Nanobody design against a winged helix DNA-binding domain-containing protein

The nanobody covers a surface of the target, a winged helix DNA-binding domain-containing protein, that runs from a helical face across neighbouring strands to the loop between them. All structures and outcomes here are model predictions, and none has been checked by experiment.

Target sequence: MYNELDPVLSTPVRLAVVSALIKMKQADFSYLMEITKTTQGNLSHQLKKLNEAEYIEVIKTFKGNYPHTICKLTAKGRKAFEKYVEDIKKYLHL

Starting nanobody: QVQLQESGGGLVQAGGSLRLSCAASGRTSGINFMGWYRQAPGKERELVATIMRDGNARYADSVRGRFTIARDNAKNTVYLQMNSLNPEDTAVYYCNAIDDPYGPVEYTQYWGQGTQVTVSS

Computed backbone of the complex, before any changes:
């Protein structure tokens, strides 16, 4: 049976962000730009969608003396990603 | 849609003090950081001090111990108390505010028009 894939995770940018945060304690905006290869405006928009879904936490902090933005995966986001992986396996015959 | 209004700049003798103020108006509810940058003739704009909504602050090494940044969230106003001024502090001081919870700092910054601080020897 093909379960509906989570629409929040069914875009390349949002999936990549959550996938990276599975492996990392945190990631900053610059790193997420690098791995997603998208524009600043689009990444900001996608982080907003992930935050509204409660899949990530967006933290304003400092790097040295300068303002800095960090993202972390929430428990809800981790569970959503794990479910997404199980659901997509059916589509991929795994 | 944030407007920043600076005040308190001027001419002061070395060893003196000045207090800068910057009031934010408009859609200020998303402003996480407020702060001050400065630019001296022939130099790049540099961070002086920045403060988060929760009061956590950072200072450039050149001003640490002499300058104090403070924030009144009810008035959406940031202050820079500048003590023990020396001629190297002469610059245009710019108020800065950041209103983008999801983006990079550079993308969503608001700037004041700047206020001149001149420290004579």
């Amino acid at each position: 049976m093909y379960n509906e894939l989570d629409p929040v995770l069914s875009t390349p940018v949002r999936l990549a962000v959550v996938s990276a945060l599975i492996k990392m304690k945190q990631a900053d905006f610059s790193y997420l730009m690098e791995i997603t290869k998208t524009t600043q405006g689009n990444l900001s928009h996608q982080l907003k969608k992930l935050n509204e879904a409660e899949y990530i936490e967006v933290i304003k902090t400092f790097k040295g003396n300068y303002p800095h933005t960090i993202c972390k995966l929430t428990a809800k986001g981790r569970k959503a990603f794990e479910k997404y992986v199980e659901d997509i396996k059916k589509y991929l015959h795994l | 849609q944030v407007q920043l209004q600076e005040s308190g700049g001027g001419l002061v003798q070395a060893g003196g003090s000045l207090r800068l103020s910057c009031a934010a108006s408009g859609r200020t509810s998303g402003i996480n950081f407020m702060g001050w940058y400065r630019q001296a003739p022939g130099k790049e704009r540099e961070l002086v001090a920045t403060i988060m909504r929760d009061g956590n602050a950072r200072y450039a090494d050149s001003v640490r111990g002499r300058f104090t940044i403070a924030r009144d969230n009810a008035k959406n106003t940031v202050y820079l108390q500048m003590n023990s001024l020396n001629p190297e502090d002469t610059a245009v001081y710019y108020c800065n505010a950041i209103d983008d919870p999801y983006g990079p700092v550079e993308y969503t910054q608001y700037w004041g028009q700047g206020t001149q601080v001149t420290v004579s020897s």

Numbering is sequential along each chain, with no antibody scheme. At the start, the binder's CDR1 and CDR2 meet the target's strands and loop around K60, F62, N65 and P67, while CDR3 reaches the helical residues from Q40 to N51. Each step makes swaps in the template, the best design so far, and is compared with it.

The first step, Y102L/G103Y, is predicted to bind more weakly. Binder Y102 lies against target S44, L47, K48 and V58 and hydrogen-bonds to N51, while the G103 backbone bonds to K60 and T69. Leucine lacks the hydroxyl, and a ring at 103 may crowd the loop, but the variant has no reliable pose to confirm either idea.

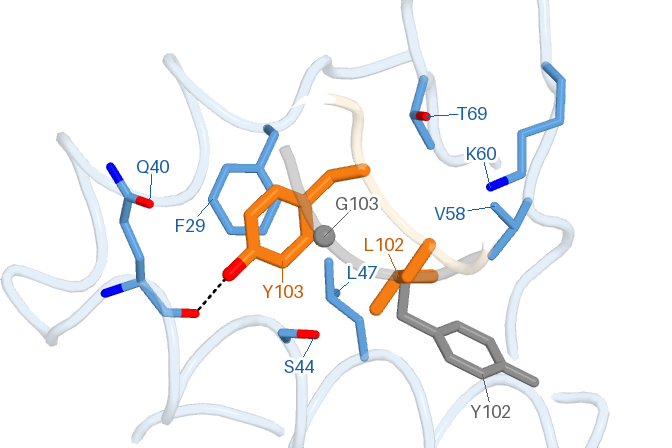
Y102L/G103Y near target L47, V58 and T69, with old side chains gray, new ones orange and target residues blue. In every panel, a dashed line is a polar contact in that particular model; the text counts only contacts that most of the models share.

Y102G/P104E also lowers predicted affinity. Glycine removes the tyrosine ring, and glutamate puts a charge where proline meets target F29 and Q40. Either could be costly, though the new contacts are uncertain.

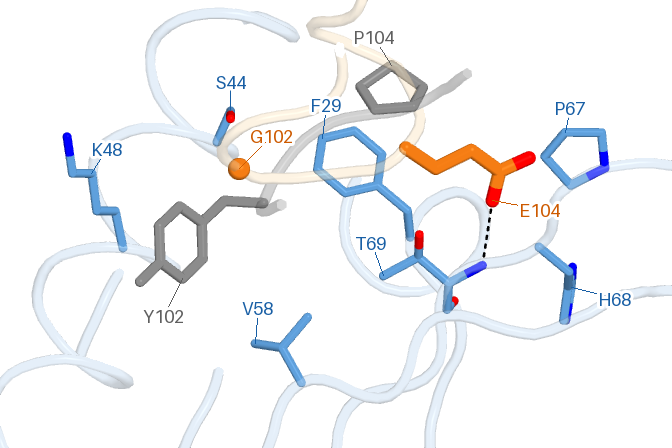
Y102G/P104E near target F29, K48 and V58.

With N32V/G103D, predicted binding is weaker. Valine replaces a polar neighbour of target K60, and aspartate adds bulk and charge where the binder's backbone approaches the target. No dependable pose emerges.

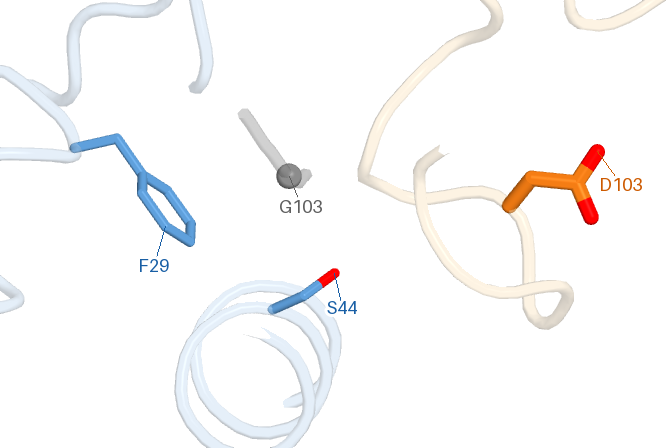
G103D overlaid on the earlier pose, near target F29 and S44.

Y102K/V105T is predicted to bind more weakly, with its placement unresolved. Lysine brings a positive charge toward target K48, and threonine makes the contact with P67 more polar; both are plausible penalties.

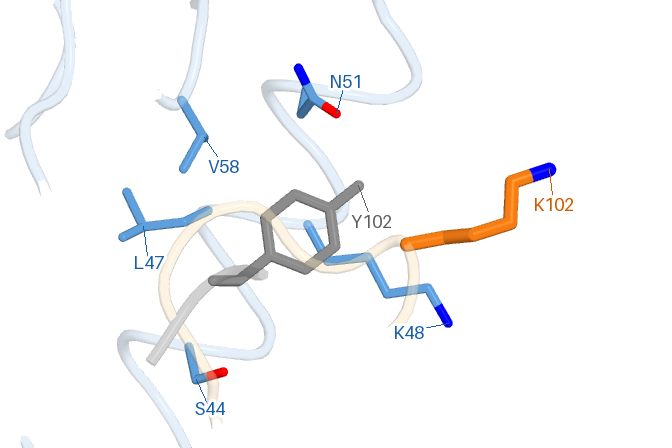
Y102K overlaid on the earlier pose, near target L47, K48 and N51.

For F33L/P101Y, predicted affinity is lower. Binder F33 rests against target K60, F62 and P67, whereas P101 only grazes V58 and K60. Leucine may fill the ring's space poorly, but without a trustworthy pose the cause stays open.

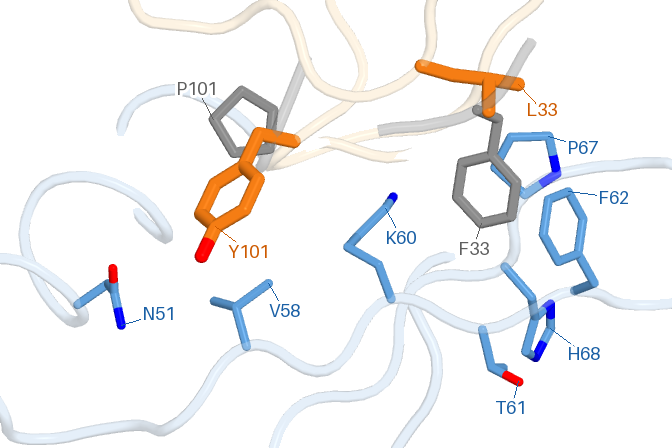
F33L/P101Y near target K60, F62 and P67.

F33Y/M52I is predicted to bind more tightly and becomes the template. Y33 keeps the ring contacts and adds hydrogen bonds to the backbone of target T61 and H68. I52 touches K60, T61 and F62, as methionine did. The added hydroxyl is the likelier source of the gain, although neither swap is tried alone.

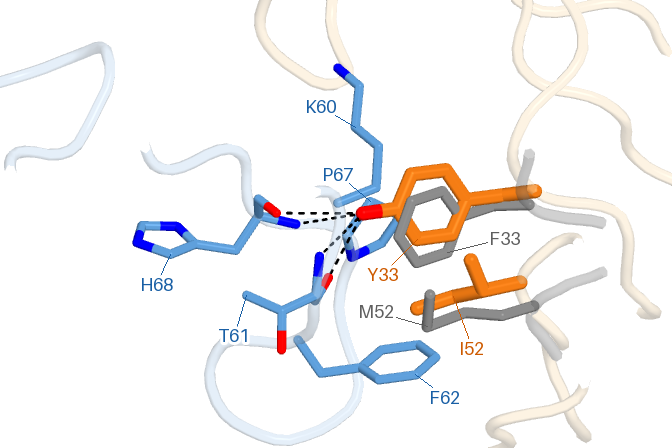
F33Y/M52I near target T61, F62 and H68.

Predicted binding is far weaker with I52Y/R58G. Tyrosine may be too large for the place beside target K60, T61 and F62, and glycine removes the side chain lying along F62 and N65. The variant cannot be placed with confidence.

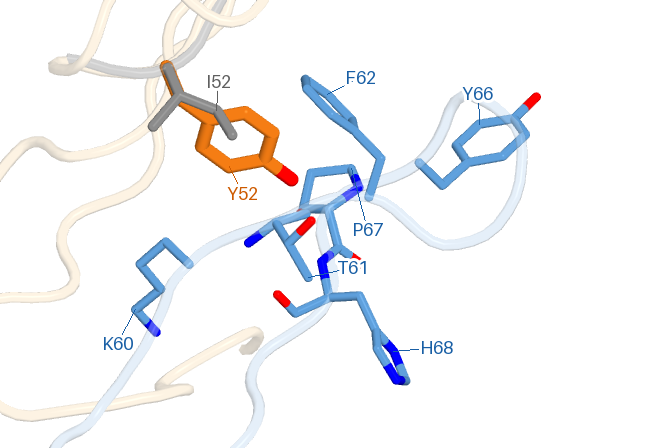
I52Y overlaid on the earlier pose, near target K60, T61 and F62.

R58I/P101V/P104L leaves predicted affinity about the same, so the template stays. I58 still meets target F62 and N65, suggesting that this contact needs no charge. V101 loses proline's backbone bond to K60, and L104 shifts from F29 and Q40 to P67 and H68. Binder D100 gains a salt bridge to K60, perhaps offsetting the backbone bonds also lost at Y59 and G103.

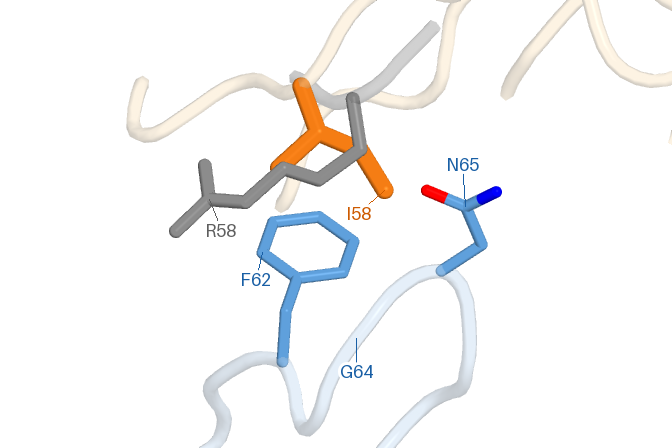
R58I near target F62, G64 and N65.

N32Y/R58M/I98V is predicted to bind much more weakly and has no settled pose. It puts a bulky ring beside target K60, changes the side chain against F62 and N65, and shortens the one against P67. Their shares of the loss cannot be separated.

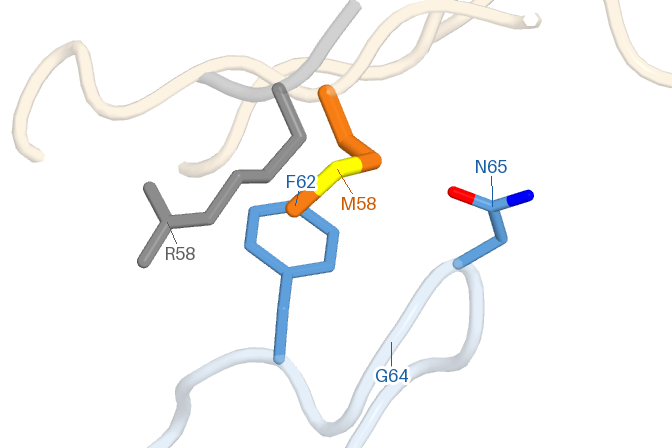
R58M near target F62, G64 and N65.

Y102I/G103M/Y107G gives weaker predicted binding. I102 still reaches target L47 and V58 but loses K48 and the hydrogen bond to N51. M103 touches K48, and both new residues bond to S44 through their backbones, while the bonds from 103 to K60 and T69 disappear. G107 gives up a marginal contact with Q40, and binder V105 leaves P67. The loop seems to settle into a poorer fit.

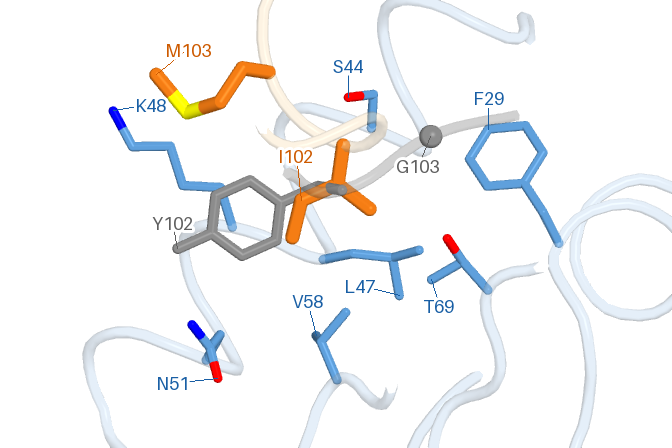
Y102I/G103M near target S44, L47, K48 and V58.

With Y33F/G103A/V105Y, predicted affinity is lower. Phenylalanine cannot make the hydroxyl bonds to target T61 and H68, and the other swaps enlarge CDR3 residues near T69 and P67. Any of these may matter, as the pose is uncertain.

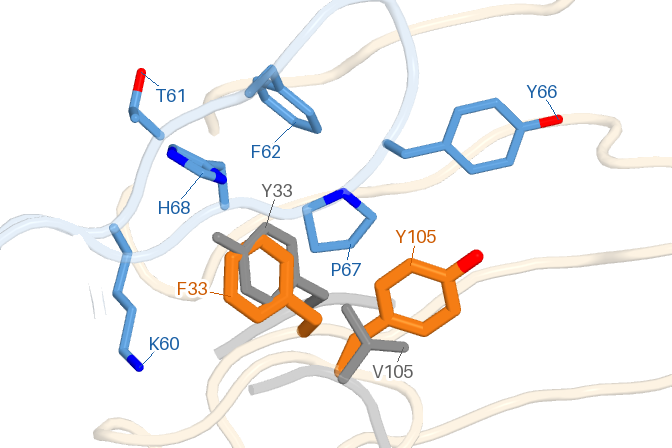
Y33F/V105Y near target T61, P67 and H68.

N32D/P104G/Y107R strengthens predicted binding and is carried forward. D32 forms a salt bridge with target K60, which neutral asparagine could not. G104 only brushes F29, and R107 has no lasting contact. CDR3 rearranges: binder D100 bonds to T69, E106 bonds to S44 and V105 meets Q40, while Y102 loses its bond to N51 and G103 its backbone bonds. The charge pair, the reshaped loop or both could explain the gain.

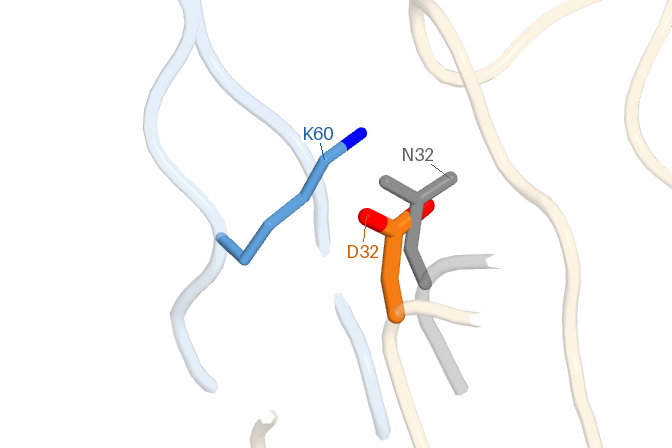
N32D beside target K60.

P101R/V105P is predicted to bind more tightly, and the template takes both swaps. R101 keeps the backbone bond to target K60, although binder D100 loses its own. P105 retains valine's contact with Q40 and adds F29. Proline against an aromatic ring is a favourable pairing and may also stiffen the loop; the contacts show no new role for arginine.

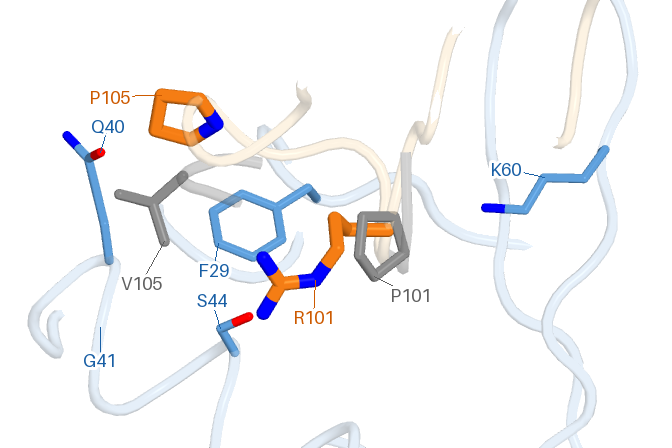
P101R/V105P near target F29, Q40 and K60.

Y33T/A57W makes predicted binding far weaker. Threonine touches only target P67, losing K60, F62 and the bonds to T61 and H68. W57, like alanine, hardly reaches F62. The salt bridge to K60 passes from binder D32 to D100, and R58 gains a bond to the G64 backbone, but these apparently cannot make up for the missing tyrosine.

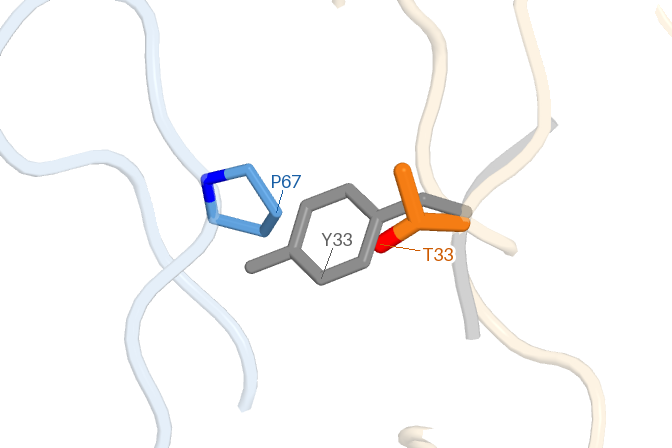
Y33T near target P67, with the old binder overlaid on the new pose.

Predicted affinity is also much lower for Y33T/I52L/N56K. T33 again keeps only target P67, while L52 preserves isoleucine's contacts and K56 stays peripheral. Binder D100 trades its bond to T69 for interactions with K60, Y59 loses its bond to N65, and I98 leaves P67. The swap shared with the previous step points to Y33T as the probable main cause.

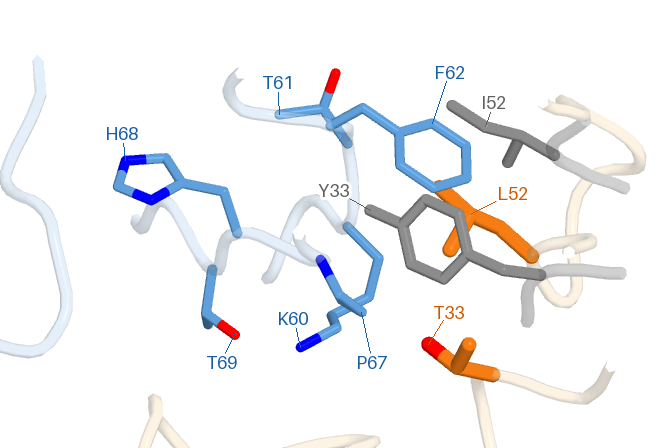
Y33T/I52L near target K60, F62 and P67.

R58D/G103S is predicted to bind far more weakly. Aspartate is short and charged, probably a poor cover for target F62, and serine may restrict the loop at a position that now only skims F29 and T69. No reliable pose supports either explanation.

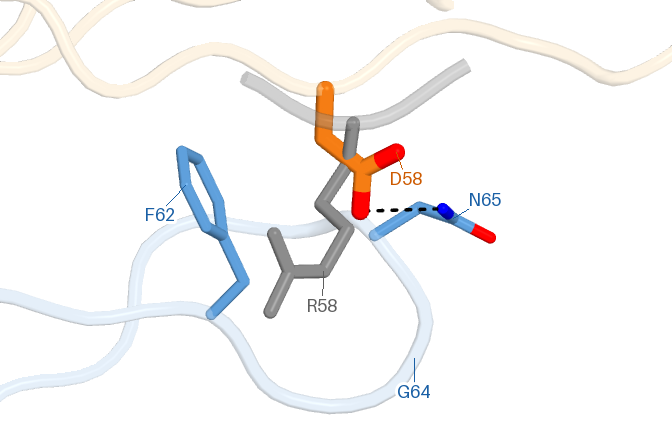
R58D near target F62, G64 and N65.

The best design carries N32D/F33Y/M52I/P101R/P104G/V105P/Y107R. Its predicted binding is far stronger than that of the start, and its modelled interface is moderately confident.

Final nanobody: QVQLQESGGGLVQAGGSLRLSCAASGRTSGIDYMGWYRQAPGKERELVATIIRDGNARYADSVRGRFTIARDNAKNTVYLQMNSLNPEDTAVYYCNAIDDRYGGPERTQYWGQGTQVTVSS

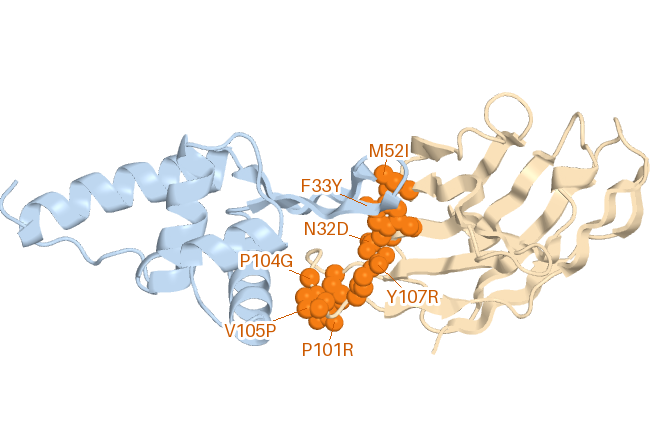
The final complex, with the target pale blue, the binder pale orange and side chains changed from the start as orange spheres.

The predictions favor a binder centred on target K60, F62 and P67. Binder position 33 suits tyrosine, whose ring covers these residues while its hydroxyl reaches the T61 and H68 backbone. Around it, the favored design has an acid at 32 for K60, a medium-sized hydrophobic side chain at 52, arginine at 58 along F62 and N65 (isoleucine also appears tolerated), and isoleucine at 98 against P67. On the helical side, the predictions favor tyrosine at 102 over L47, K48, N51 and V58, glycine at 103, and proline at 105 against F29 and Q40, with D100 and E106 bonding to T69 and S44.

They argue against shrinking 33, replacing Y102 or giving 103 a side chain, and less firmly against a ring at 32 or 52 and glycine, methionine or aspartate at 58. Because the swaps always come in combination, each preference is an inference.